The starting design is a 115-residue nanobody (VHH), and its target is an SMI1/KNR4 family protein from Kribbella.

Target sequence: MDAGTWRRTLQAADDRLELQPPADPGEIAAVELRLGITFPAELRGLYAATDGILDRPGEWFVMWRLGDVAHWNLEAWNGWESETRRRLLGFGDDGAGDPFCVGLDGETTVCTWSPVEQEARPLAPNLREFWSGWLSGQIKT

Starting nanobody: QLQLVESGGGLVQAGGSMRLSCAASRNISEDFVGWHRQAPGKQRELVAKIEGESTVYADSVKGRFTISRDNTKNTVYLQMNSLKVEDTAVYYCAAWDERVEKLYWGQGTQVTVSS

All structures and effects described here come from a prediction model, and real binding may differ. Residues are numbered sequentially along each chain, without an antibody numbering scheme.

The nanobody sits against a target helix carrying A29, A30, L33 and R34, and against the loop that follows it. The binder's F32 in CDR1, K49 in CDR2, and W96 and L103 in CDR3 face the helix, while its V56 in CDR2 meets the loop. The framework takes part too: H36 touches target L33, W105 touches target A29, L46 spans target L33, G36 and I37, and Q43 reaches target R44.

Each round makes one mutation in the binder and compares it with the parent sequence, meaning the best design so far.

## Round 1: W96→R

W96 in CDR3 rests against target A30 and R34, and this round replaces it with arginine. What W96→R produces is far weaker predicted binding, so the parent sequence stays.

The model cannot place the variant on the target with confidence. A likely reason is that a broad ring covers this part of the helix better than a flexible chain does, and arginine also brings a positive charge close to that of target R34.

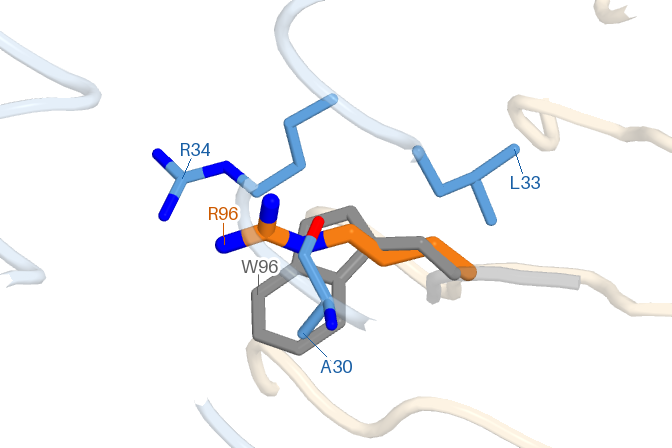
W96→R laid onto the parent's pose near target A30, L33 and R34, with the old side chain in gray, the new one in orange and target residues in blue. Each close-up shows one of several predicted models, with close polar atoms joined by dashes; the discussion ignores those that don't recur across predictions.

## Round 2: A94→D

A94, at the start of CDR3, only grazes target L33. The prediction for A94→D is a nanobody that binds much worse, and alanine is kept.

No reliable complex emerges. Aspartate would put a charge beside a hydrophobic leucine, where it would probably shed water without gaining a partner in return.

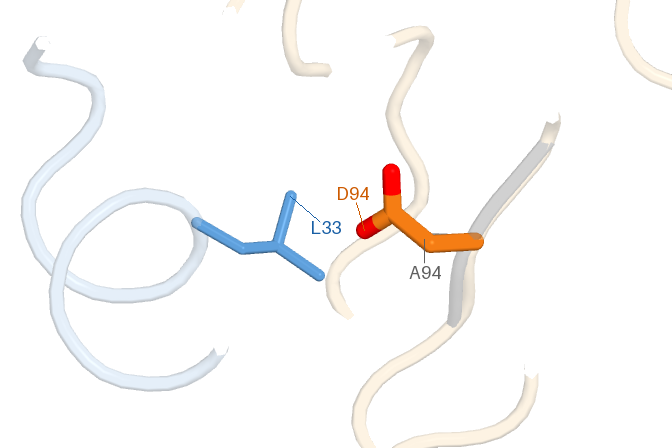
A94→D overlaid on the parent's pose beside target L33.

## Round 3: G34→S

The binder's G34 in CDR1 makes marginal contact with target L33, and serine gives it a small polar side chain. What G34→S does, basically, is cut predicted binding sharply. It is not carried forward.

The variant's position on the target is uncertain. There may be no room for a side chain here, or the nanobody may rely on glycine's backbone freedom.

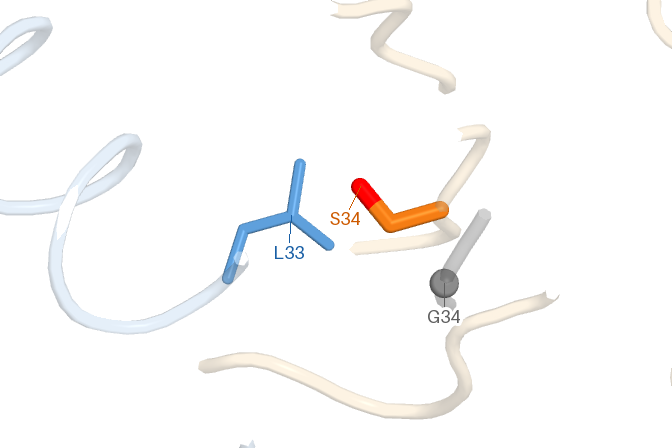
The binder's G34→S beside target L33.

## Round 4: W96→Q

Glutamine, polar but uncharged, now replaces the tryptophan lying against target A30 and R34. W96→Q produces much weaker binding in the model, and W96 remains.

There is no dependable pose from which to read new contacts. Since a neutral residue also fares badly, charge repulsion is unlikely to be the whole explanation for round 1. Loss of the ring's packing surface fits both results.

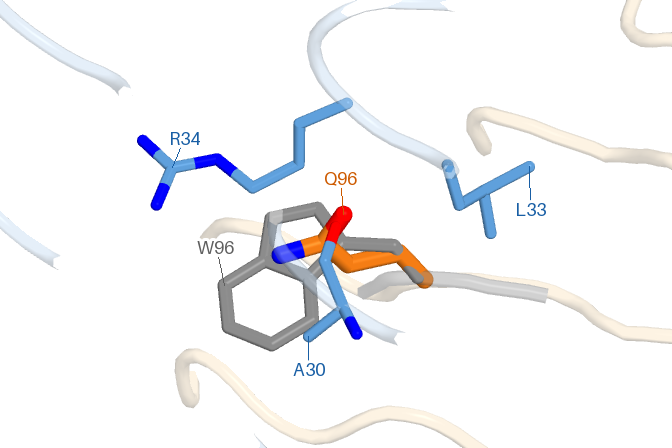
W96→Q laid onto the parent's pose, with target A30, L33 and R34.

## Round 5: K49→F

K49 in CDR2 leans on target L33 and donates a hydrogen bond to the backbone of target R34. With K49→F, the binder is expected to bind far worse, so the lysine stays.

The model finds no convincing arrangement for the pair. Backbone carbonyls at the end of a helix often lack partners, and lysine's amino group is well suited to supplying one. Phenylalanine offers hydrophobic surface but cannot make that bond, which plausibly accounts for the loss.

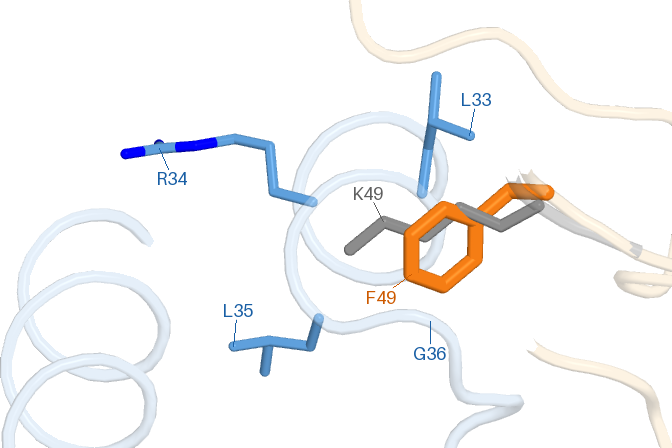
K49→F overlaid on the parent's pose near target L33, R34, L35 and G36.

## Round 6: L103→F

L103 in CDR3 sits against target A29 and A30, and phenylalanine is a larger hydrophobic replacement. The modelled effect of L103→F is a steep drop in binding, leaving the parent sequence unchanged.

The variant has no trustworthy docked position. Alanines let a neighbouring side chain come close to the helix backbone, so shape probably matters here, and a rigid ring may not fit where leucine does.

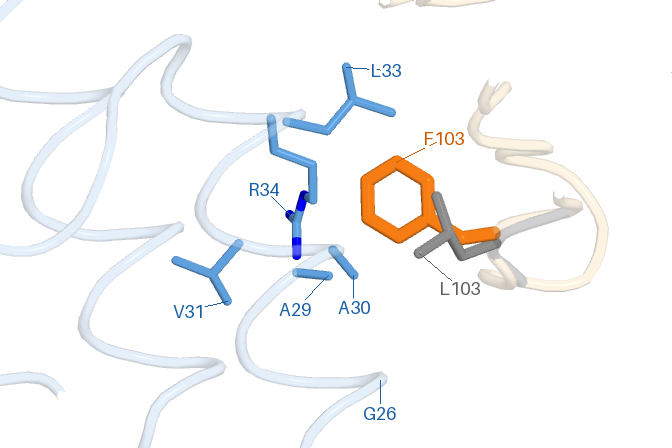
L103→F laid onto the parent's pose, with target residues including G26, A29, A30 and L33.

## Round 7: F32→I

F32 in CDR1 contacts target L33 and R34, and isoleucine swaps its ring for a smaller, branched chain. What F32→I produces is far tighter predicted binding, and this variant becomes the parent sequence.

I32 touches the same target residues. Elsewhere, the backbone of binder L46 gains a hydrogen bond to target T38. One reading is that the smaller side chain lets the nanobody settle more snugly, bringing its framework into register with the target loop.

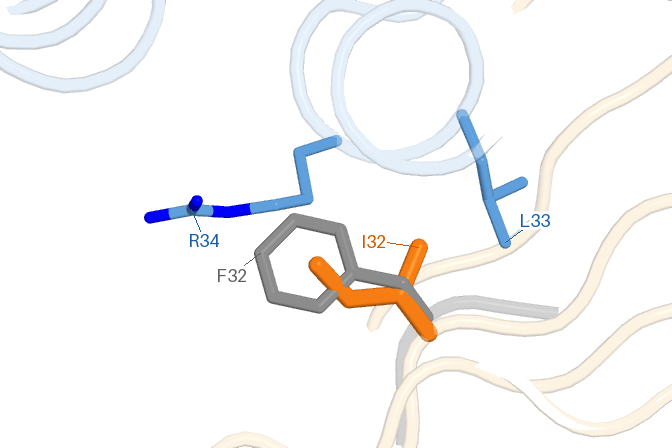
F32→I against target L33 and R34.

## Round 8: A94→L

Leucine replaces A94, whose methyl group just brushes target L33. A94→L is predicted to make the nanobody bind better, and it joins F32→I in the parent sequence.

L94 makes only light contact with target A29 and L33, but binder L103 now also reaches target G26. Leucine probably fills spare room in a nonpolar spot and may adjust how CDR3 lies along the helix. A nonpolar environment would also explain the result with aspartate.

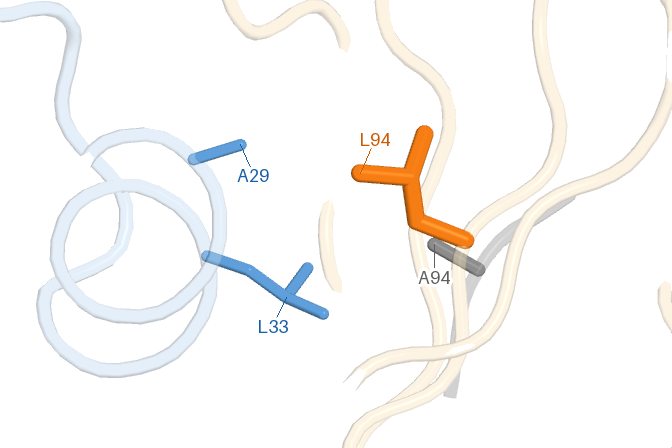
A94→L beside target A29 and L33.

## Round 9: G34→L

The binder's G34, at the fringe of contact with target L33, becomes leucine. What G34→L does is greatly reduce computed binding, so glycine is retained.

The model cannot settle on a bound arrangement. A hydrophobic side chain fares badly here just as a polar one does, suggesting that the constraint is space or backbone geometry.

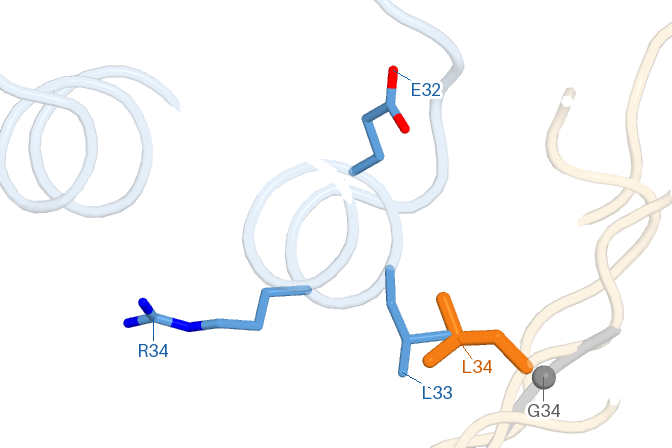
The binder's G34→L overlaid on the parent's pose near target E32, L33 and R34.

## Round 10: K49→I

Isoleucine takes the place of the lysine that touches target L33 and bonds to the backbone of target R34. K49→I yields much weaker predicted binding and is set aside.

I49 nestles against target L33, G36 and I37, but the backbone hydrogen bond is gone. Binder L46 loses its contacts with target G36 and I37, and binder Q43 loses a hydrogen bond to target R44. New contacts from binder W96 to target L33 and from binder W105 to target G26 do not make up for this. As with phenylalanine, hydrophobic surface seems a poor substitute for lysine's polar tip.

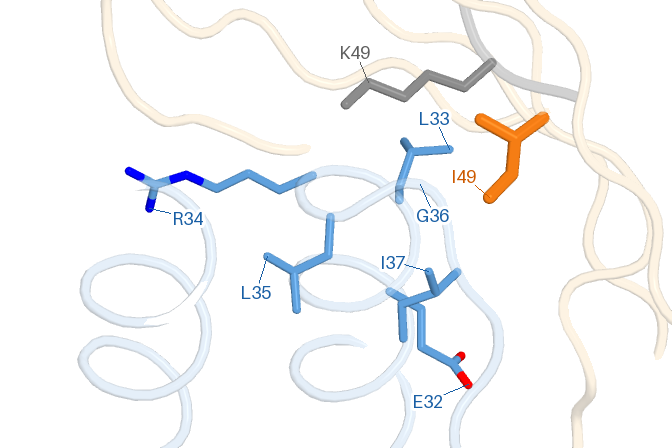
K49→I with the target stretch from E32 to I37.

## Round 11: W96→K

This round puts lysine in place of W96, the CDR3 residue covering target A30 and R34. The model has W96→K binding the target far worse, and the parent sequence keeps its tryptophan.

No credible pose results. Lysine has a long nonpolar stem but no flat face, and like arginine it would carry a positive charge toward target R34. Both features probably count against it.

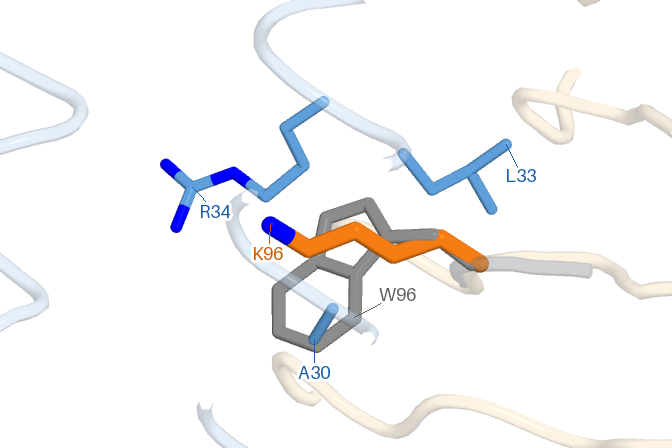
W96→K laid onto the parent's pose near target A30, L33 and R34.

## Round 12: I32→T

I32 lies against target L33 and R34, and threonine keeps its branching while being smaller and more polar. What I32→T does, basically, is leave predicted binding as it was. I32 stays in the parent sequence.

T32 still touches target L33 but no longer reaches R34, so that contact appears dispensable at this position. A compact, beta-branched shape, which phenylalanine lacks, may matter more than strong hydrophobicity.

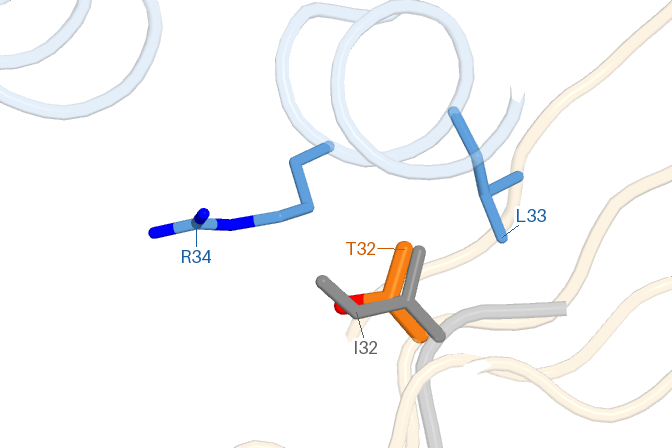
I32→T beside target L33 and R34.

## Round 13: W96→Y

Tyrosine replaces the tryptophan that meets target A30 and R34. W96→Y produces roughly unaltered binding in the model, and the parent sequence stands.

Y96 keeps both contacts, although binder L103 loses touch with target G26. This supports the idea that the position needs an aromatic face, which can lie over an alanine and alongside an arginine side chain.

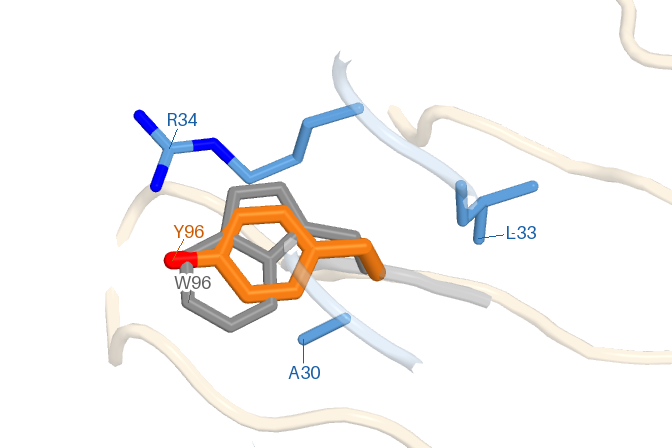
W96→Y with target A30, L33 and R34.

## Round 14: G34→W

The binder's G34, which scarcely meets target L33, is changed to tryptophan. G34→W is expected to make the nanobody bind much worse, and it is dropped.

The complex cannot be modelled with confidence. Small, medium and large replacements have all done poorly, consistent with target L33 needing the space that glycine leaves open.

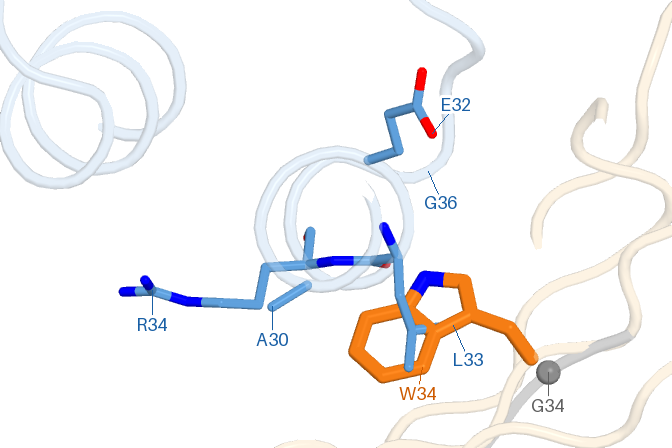
The binder's G34→W overlaid on the parent's pose among target A30, E32, L33, R34 and G36.

## Round 15: W96→P

Proline takes over from W96 at its contact with target A30 and R34. The effect of W96→P is a large fall in predicted binding, so tryptophan stays.

The model offers no firm placement. Proline's small, saturated ring cannot supply an aromatic face, and its constrained backbone may also distort CDR3.

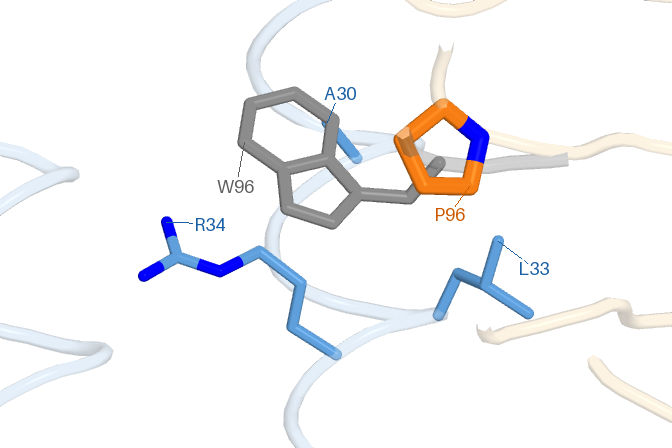
W96→P laid onto the parent's pose beside target A30, L33 and R34.

## Round 16: L103→N

In the current parent sequence, L103 contacts target G26, A29 and A30. What L103→N produces is far weaker computed binding, and leucine is kept.

The bound position is again unresolved. Asparagine is close to leucine in size, but its amide would face target residues with no polar side chains to pair with. Together with round 6, this suggests that both shape and nonpolar character matter here.

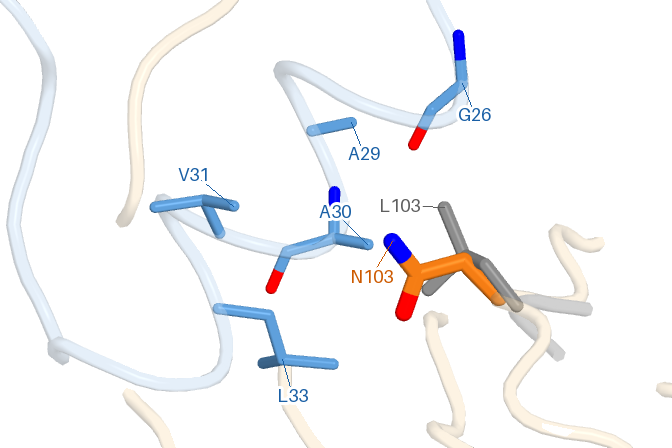
L103→N overlaid on the parent's pose near target G26, A29, A30, V31 and L33.

## Round 17: V56→I

V56 in CDR2 rests on G36 in the target loop, and isoleucine extends it by one carbon. With V56→I, the nanobody is predicted to bind about the same, so valine remains.

I56 touches the same glycine and picks up nothing new. The extra carbon appears to have room but no useful surface to cover.

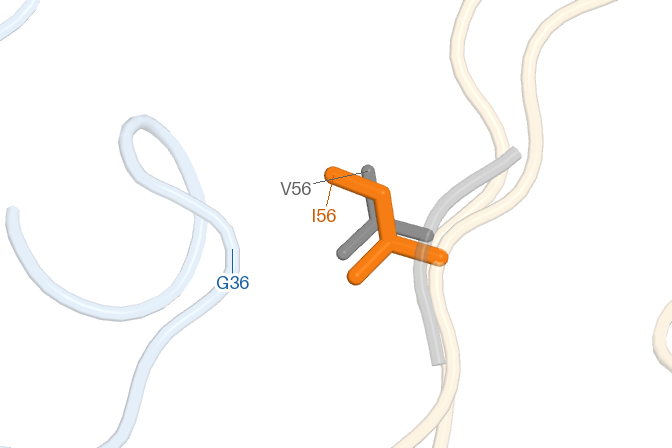
V56→I next to target G36.

## Round 18: L94→W

L94, in light contact with target A29 and L33, becomes tryptophan. What L94→W does is reduce modelled binding severely, and the parent sequence keeps leucine.

No well-defined complex is predicted. The space here seems to be limited, with room for more than alanine but probably too little for a rigid double ring.

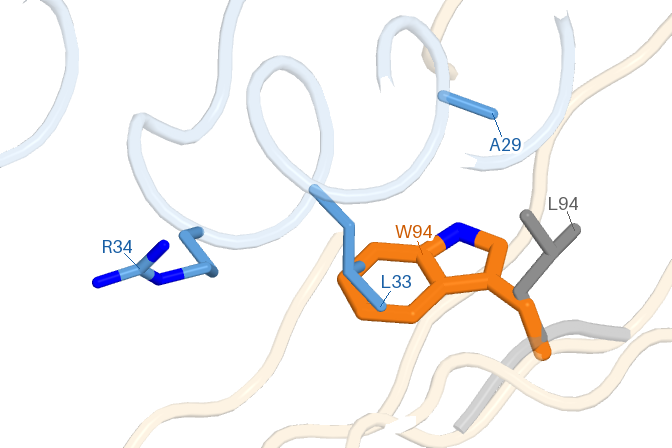
L94→W laid onto the parent's pose near target A29, L33 and R34.

## The best design and what the target favors

The top-ranked design in the series is F32→I/A94→L. It has a confidently modelled interface and is predicted to bind far better than the starting nanobody.

Final sequence: QLQLVESGGGLVQAGGSMRLSCAASRNISEDIVGWHRQAPGKQRELVAKIEGESTVYADSVKGRFTISRDNTKNTVYLQMNSLKVEDTAVYYCLAWDERVEKLYWGQGTQVTVSS

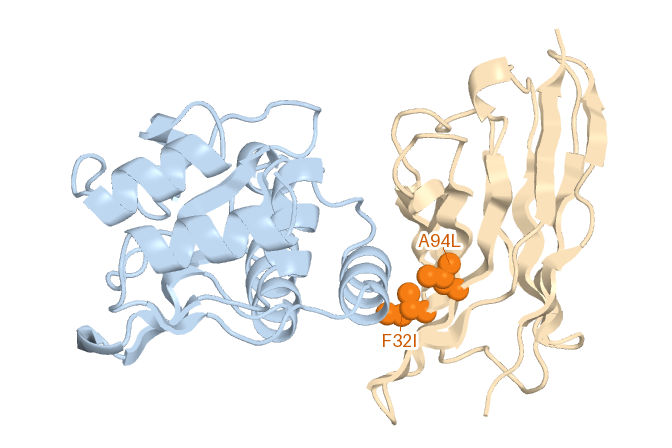
The whole final complex, with the target in pale blue, the binder in pale orange and the side chains of F32→I/A94→L as orange spheres.

The predictions favor a binder that fits closely around target L33 and its helix. In CDR3, that means an aromatic residue at 96, either tryptophan or tyrosine, against target A30 and R34. It also means leucine at 103 over target G26, A29 and A30, and a medium-sized hydrophobic residue such as leucine at 94. In CDR1, they favor compact isoleucine or threonine at 32 and glycine at 34.

Where the helix ends, hydrogen bonds join the packing. Lysine is preferred at binder position 49, where it bonds to the backbone of target R34, while either valine or isoleucine serves at 56. The framework extends the modelled interface, though its residues are untested by mutation. Binder H36 meets target A29, and binder E45 meets target T38. Binder L46 covers target L33, G36 and I37 and bonds through its backbone to T38. Binder Q43 and the backbone of binder R44 both hydrogen-bond to the target's R44.

On the binder, the predictions argue against adding a side chain at 34, giving up the aromatic ring at 96, or trading K49 for a hydrophobic residue. They also disfavor aspartate at 94, asparagine at 103, and bulky rings at 32, 94 or 103. Even positions that hardly touch the target, such as 34 and 94, need a residue that suits the space available.